# Minibinder variants against a STAS domain-containing protein

The target is a STAS domain-containing protein from the Rhizobium/Agrobacterium group.

Target sequence: MDTPKQYYESINLPDVLSIRSASELYSKFIDEFDSNDTIVVSISESAEADLSFIQLIESARRQAKADGKTFKLSMPARGSVLKVLERAGFIESFDQEDENFWLHKEVKL

Starting binder sequence: SKKEAAEEALEILEEGLEEFEEEAQGTEEDEQLIIAFEDLIDMAEYAQNNPLIYKFLISQLKIAIKFYSRKGEKIAVKAFKEALELVEENA

Modelled complex:
Amino acid sequence: MDTPKQYYESINLPDVLSIRSASELYSKFIDEFDSNDTIVVSISESAEADLSFIQLIESARRQAKADGKTFKLSMPARGSVLKVLERAGFIESFDQEDENFWLHKEVKL
Amino acid sequence: SKKEAAEEALEILEEGLEEFEEEAQGTEEDEQLIIAFEDLIDMAEYAQNNPLIYKFLISQLKIAIKFYSRKGEKIAVKAFKEALELVEENA
């Protein structure tokens, strides 16, 4: 009888998510992927994000997929994050996987 | 060099923003495009010495060109395309 043990790492991000810290945040994500099969990122509703943060998440998401890891957001994009996605043109470019990841929209059958 | 390409892209984006601001009418759409320009300008500044941000800049310029071309924003698209050409050729 196997006793499965699922280990999740939840990463709570600071309230300011800007280009100044992008390299440090990315390094933390990469380190966590080395240690964990599943990483869940929590972004507070009041977090202030910029364009570099969106690109950072997308880069981490691509790396996780390449490594066979699971990368998720605990909540759909909201507040500042959602506004950046809209003005930067991401929403219009989303496929179904992107909508599931960023907006938690279900895939239709 | 990547640093020189990012410096030139920064100048192109700043000039494009100045040109757009001369025509902007203060609408919500205009304000969002100004913020989009400023986001890209920040990225170009950091891309001069940050390889990760350099990659982000290229990716975002491509997305922004597609998006704003559909909206008919000719000043922005011209600036974004000129910036992309410089940074992509030196990637």

All structures and binding outcomes here are computed predictions, with no experiment behind them.

## 1. Q60A/F67H/E88D

On binder helix 3, Q60 touches target L51 and F90 and hydrogen bonds to Q55 and the A88 backbone, while F67 lies against target G89 and E92. Binder E88, on helix 4, makes no lasting contact.

Swap in Q60A/F67H/E88D and the design is predicted to bind more strongly, so it becomes the parent sequence. A60 keeps only target L51, H67 adds a hydrogen bond to target E92, and D88 stays unengaged. The binder's F56 backbone now bonds to target Q55, suggesting that alanine lets the helix settle closer, though no mutation is tested alone.

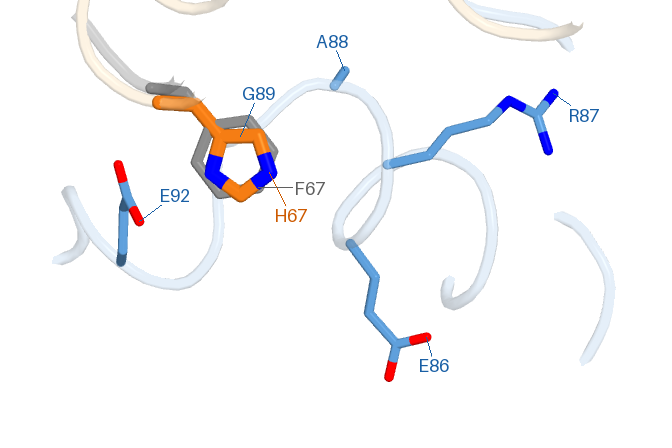
F67H beside target G89 and E92, with the old side chain gray, the new one orange and target residues blue. Dashes in these pictures mark polar contacts in a single prediction; the text counts only contacts that most of the models share.

## 2. A36G/Y46L/K66I

On binder helix 2, A36 grazes target R87 and Y46 rests on target I19 and R20. On helix 3, K66 just reaches target E92.

The predicted binding call is no change, and the parent sequence stays. L46 keeps target I19 but loses R20, while the other contacts remain marginal. Packing against R20 may be dispensable.

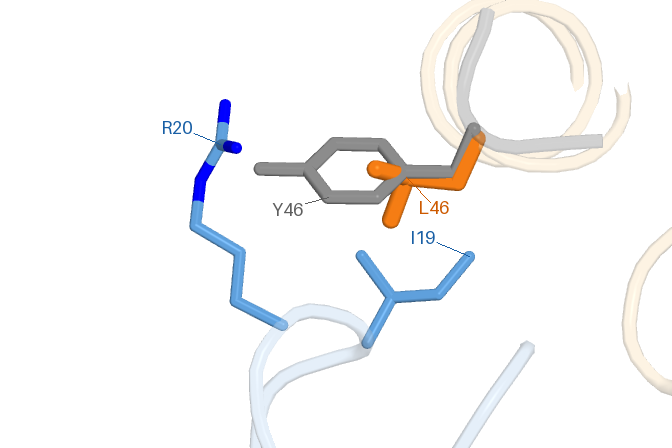
Y46L beside target I19 and R20.

## 3. F56Y/A60Q/H67Y

Binder F56, on helix 3, covers target Q55, L56 and S59. A60 touches target L51, and H67 hydrogen bonds to target E92.

Under these mutations, modelled binding is worse. Y56 trades target S59 for S52, Q60 regains its original contacts, and Y67 loses the hydrogen bond. That loss or the added bulk at 56 and 60 may be responsible.

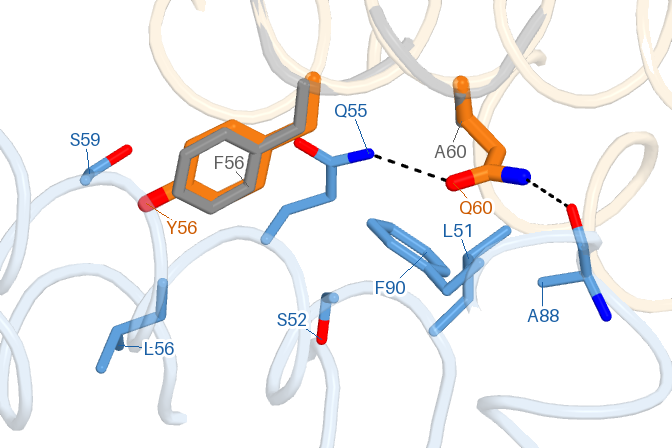
F56Y and A60Q among target L51, Q55, L56 and F90.

## 4. I35A/Y46E/A60H

Binder I35, on helix 2, leans on target R87, Y46 on target I19 and R20, and A60 on target L51.

Given these mutations, binding is expected to fall short of the parent sequence. A35 still reaches R87, but E46 loses R20. H60 adds target F90 and bonds to Q55, while the binder's F56 backbone bond disappears. Histidine may compete with that backbone for Q55.

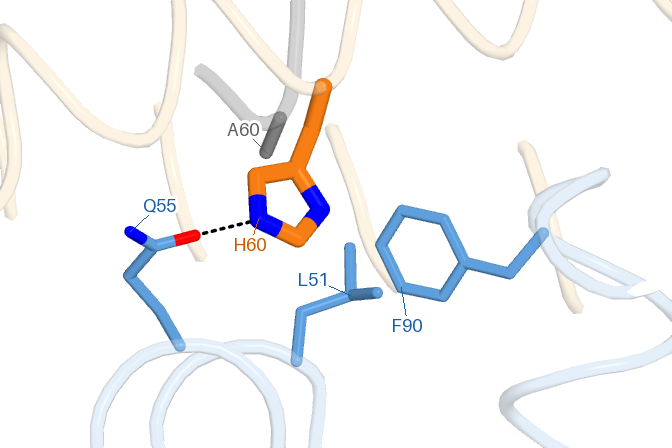
A60H beside target L51, Q55 and F90.

## 5. D39Q/N50S/R70N

Binder D39, on helix 2, touches target L51 and forms a salt bridge with R87. The binder's loop residue N50 hydrogen bonds to target S23, and R70, on helix 3, pairs with target E92.

With these changes, the binder is predicted to bind as before, and the parent sequence stays. The salt bridges go and S50 only brushes S23. However, Q39 reaches target D50 and bonds to the L51 backbone, N70 hydrogen bonds to E92, and binder L52 meets S23, plausibly offsetting the losses.

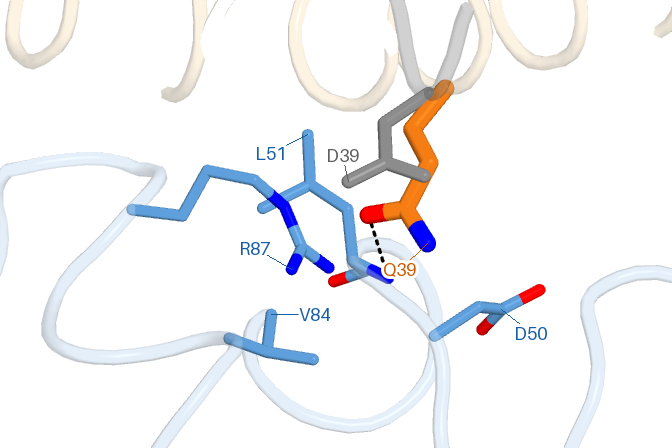
D39Q beside target D50, L51 and R87.

## 6. I35E/A60Q/D88E

Binder I35 contacts target R87, A60 contacts target L51, and D88 has no stable partner on the target.

Swap in I35E/A60Q/D88E and the result is a weaker predicted binder. E35 gains a salt bridge to R87, Q60 recovers its hydrogen bonds, and the H67 backbone bonds to target E92. Yet binder F56 loses target S59 and its backbone bond to Q55, suggesting that its seating outweighs extra polar contacts.

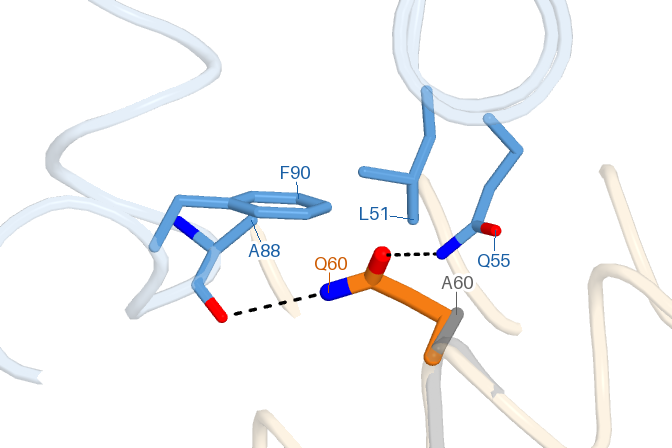
A60Q among target L51, Q55, A88 and F90.

## 7. S59Y/A60N/I63F

Along binder helix 3, S59 skims target Q55, A60 meets target L51, and I63 covers target G89 and F90.

The computed binding call is a loss. Y59 hydrogen bonds to target R62, N60 bonds to target Q55, and F63 exchanges target G89 for S93. Binder F56 loses its backbone bond and target S59, and binder L40 leaves target L51. The larger side chains probably displace the helix.

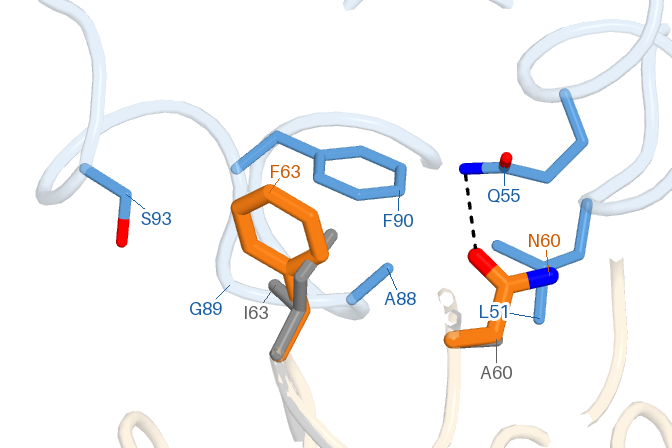
I63F and A60N near target L51, Q55, F90 and S93.

## 8. Y46F/L52S/A64E

Binder Y46 lies on target I19 and R20. On helix 3, L52 touches target Y26 and A64 grazes target A88.

Under these mutations, predicted binding is far worse. No reliable complex emerges, so contacts cannot explain it. Serine may remove useful hydrophobic packing, or glutamate may bury an unpaired charge.

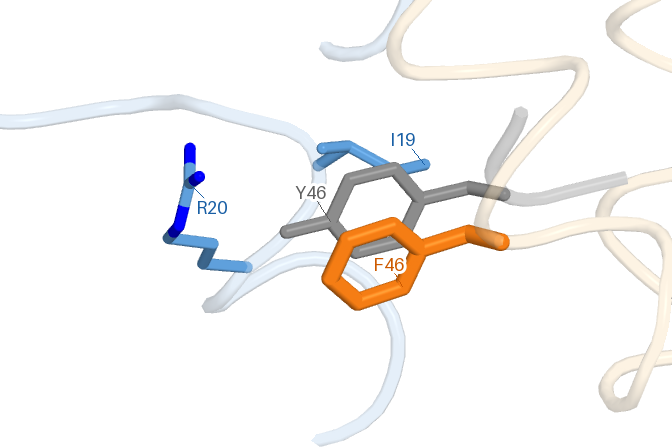
Y46F beside target I19 and R20.

## 9. Q32Y/L40A/F56L

On binder helix 2, Q32 brushes target R87 and L40 touches target L51. F56 spans target Q55, L56 and S59.

Given these mutations, the variant is expected to trail the parent sequence in binding. Y32 settles on R87, and binder L52 and A60 pick up target S23 and Q55, respectively. However, A40 loses L51, binder L56 misses target S59, and binder I63 leaves target G89. Smaller hydrophobic residues likely fill this surface less well.

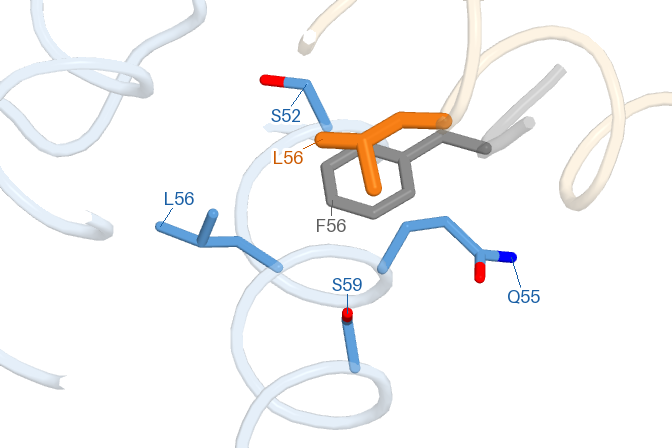
F56L beside target Q55, L56 and S59.

## 10. L40R/Y46M/F56Y

Binder L40 meets target L51, Y46 meets target I19 and R20, and F56 covers target Q55, L56 and S59.

So mutated, the binder is predicted to bind far less readily. R40 still touches L51, M46 loses I19, and Y56 adds a hydrogen bond to S59. These modest shifts hardly explain the drop, though a charge beside hydrophobic L51 may be costly.

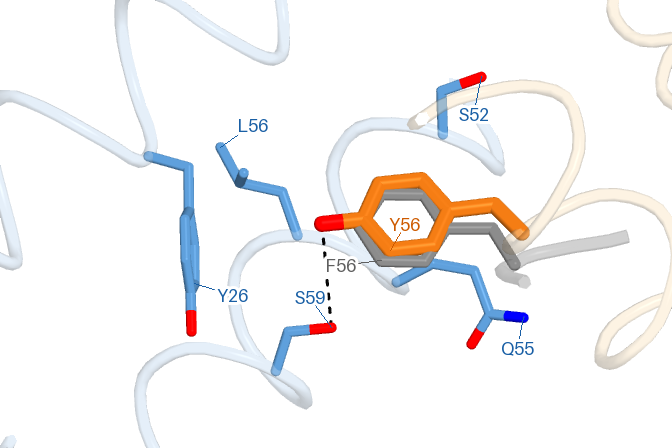
F56Y near target Y26, Q55, L56 and S59.

## 11. Q32N/D39A/I53M

Binder Q32 skims target R87, D39 pairs with that arginine and touches target L51, and I53, on helix 3, rests on target I19.

Swap in Q32N/D39A/I53M and predicted binding ends up much weaker. N32 contacts R87 and M53 extends to target A22 and S52, but the salt bridge and the binder's F56 backbone bond vanish. Unlike Q39 in variant 5, alanine offers no replacement hydrogen bond, which may contribute.

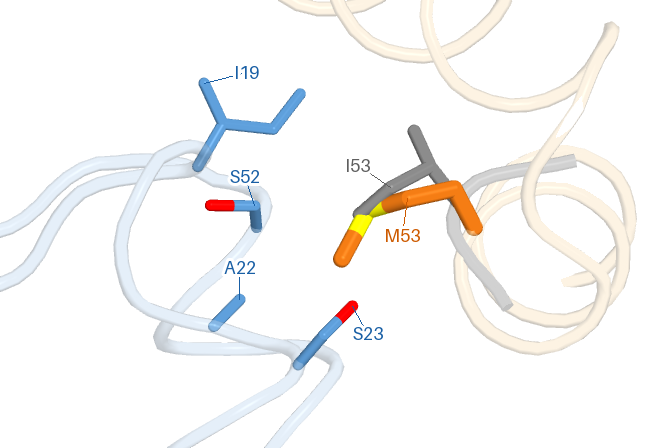
I53M beside target I19, A22 and S52.

## 12. Y46W/A60Y/I63Y

Binder Y46 contacts target I19 and R20, A60 contacts target L51, and I63 contacts target G89 and F90.

The predicted binding call is a large loss. W46 and Y60 keep the same partners, Y63 loses G89, and binder F56 loses target S59 and its bond to Q55. Rings at 60 and 63 probably prop the helix away.

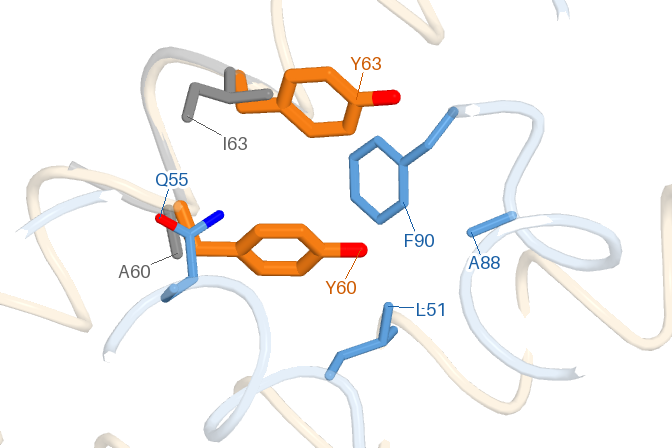
I63Y and A60Y near target L51, Q55 and F90, with the old binder overlaid on the new pose.

## 13. F56V/A60I/R70P

Binder F56 lies across target Q55, L56 and S59, A60 touches target L51, and R70 pairs with target E92.

Under these mutations, modelled binding is much worse. The binder cannot be placed reliably, leaving new contacts unknown. Proline and the β-branched residues could all strain helix 3.

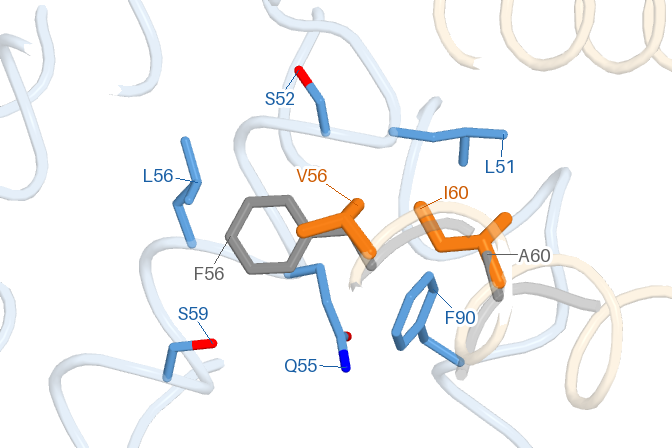
F56V and A60I near target L51, Q55, L56 and F90.

## 14. F56M/I63R/H67Y

Binder F56 covers target Q55, L56 and S59, I63 sits on target G89 and F90, and H67 bonds to target E92.

Given these mutations, binding is expected to fall below that of the parent sequence. M56 keeps the backbone bond and gains target S52 but loses L56 and S59. R63 retains its partners and bonds to target S93, while Y67 loses the E92 hydrogen bond. The losses at 56 and 67 seem the likelier causes.

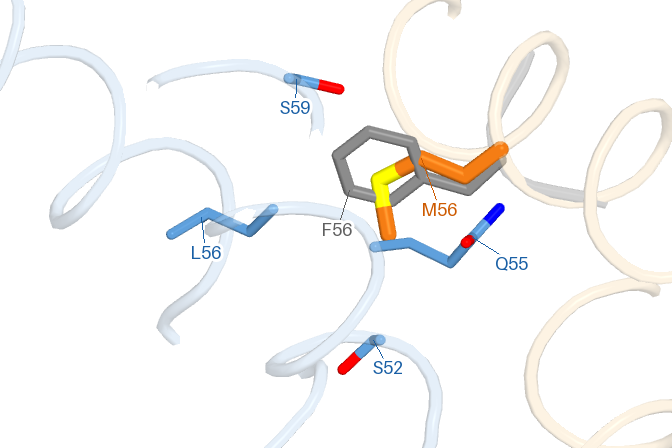
F56M beside target S52, Q55, L56 and S59.

## 15. L52A/F56L/A60I

Binder L52 touches target Y26, F56 spans target Q55, L56 and S59, and A60 meets target L51.

With these changes, the binder is predicted to bind much less readily. There is no dependable arrangement to read contacts from. Shrinking 52 and 56 while enlarging 60 may spoil the fit of helix 3.

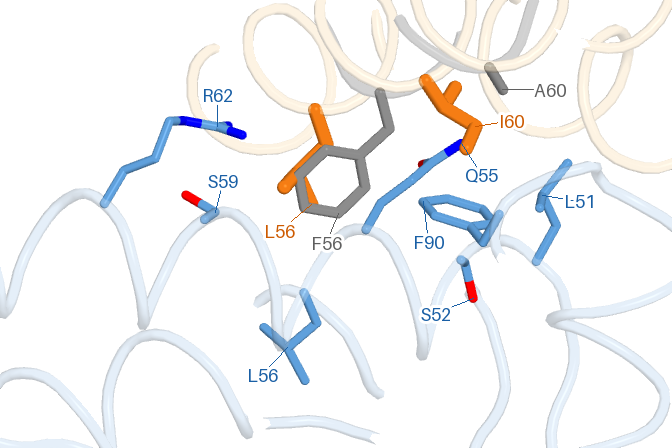
F56L and A60I near target L51, Q55, L56 and S59.

## 16. D39Y/Y46K/R70Q

Binder D39 and R70 form salt bridges with target R87 and E92, respectively, and Y46 rests on target I19 and R20.

Swap in D39Y/Y46K/R70Q and the design becomes a far weaker predicted binder, its placement too uncertain to assign contacts. Variant 5 tolerates losing those salt bridges, so crowding by Y39 or repulsion between K46 and target R20 is more plausible.

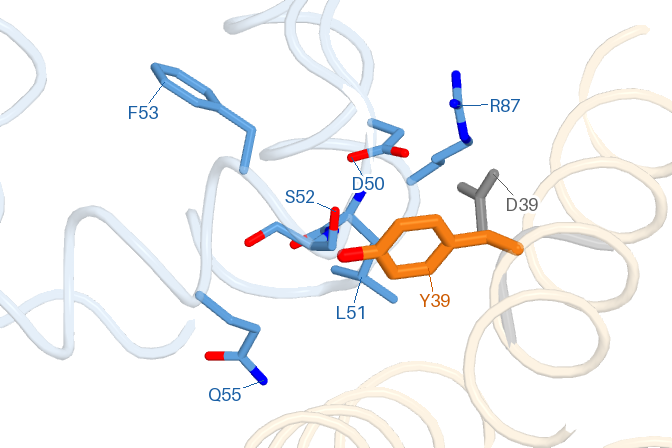
D39Y near target D50, L51 and R87, with the variant overlaid on the earlier design's pose.

## 17. A36L/D39E/I63R

Binder A36 grazes target R87, D39 pairs with R87 and touches target L51, and I63 covers target G89 and F90.

The predicted binding call is a large gain, and this variant becomes the parent sequence. L36 fits against target R87 and A88. E39 keeps the salt bridge, reaches target D50 and hydrogen bonds to the L51 backbone. R63 adds target A88, while binder L40 and A60 lose L51. Glutamate's extra length apparently combines what D39 and Q39 each offer, though credit cannot be divided among the mutations.

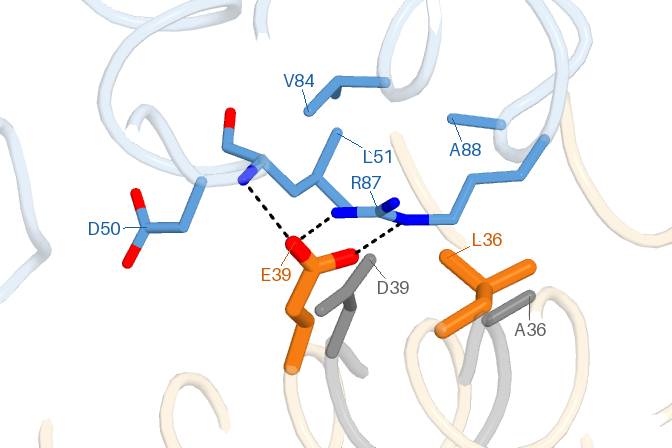
D39E and A36L near target D50, L51, R87 and A88.

## Final design

Variant 17 is the best overall, carrying A36L/D39E/Q60A/I63R/F67H/E88D. It has a confidently modelled interface and is predicted to bind far better than the start.

Final sequence: SKKEAAEEALEILEEGLEEFEEEAQGTEEDEQLIILFEELIDMAEYAQNNPLIYKFLISALKRAIKHYSRKGEKIAVKAFKEALELVDENA

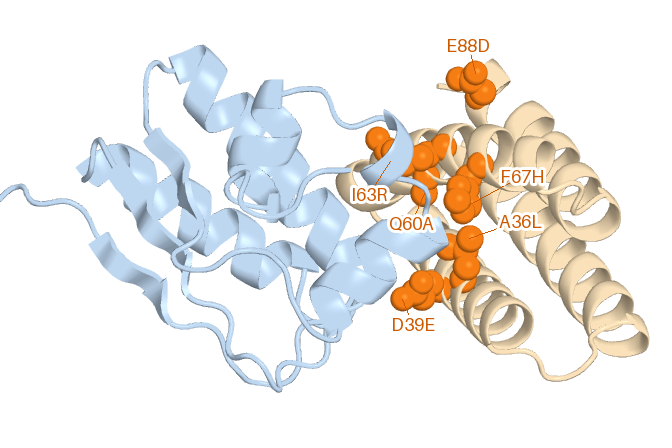
The final complex, with the target pale blue, the binder pale orange and side chains that differ from the start as orange spheres.

## What the target wants

The predictions favor a helix 2 that surrounds target R87, with Q32, aliphatic I35 and L36, and a glutamate at 39 that also reaches the target's L51 backbone. In the final model, binder E28 pairs with target K83, and binder M43, Y46 and I53 cover target I19.

On helix 3, they favor phenylalanine at 56 and a small alanine at 60, which appears to leave target Q55 free for the F56 backbone. Isoleucine or arginine at 63 suits target G89 and F90, while H67 and R70 supply polar partners for target E92.

Because mutations come in groups, the warnings are inferences. The predictions disfavor enlarging binder position 60, replacing F56, shrinking L52, and placing rings at 63, alanine or arginine at 40, alanine or tyrosine at 39, or proline in helix 3.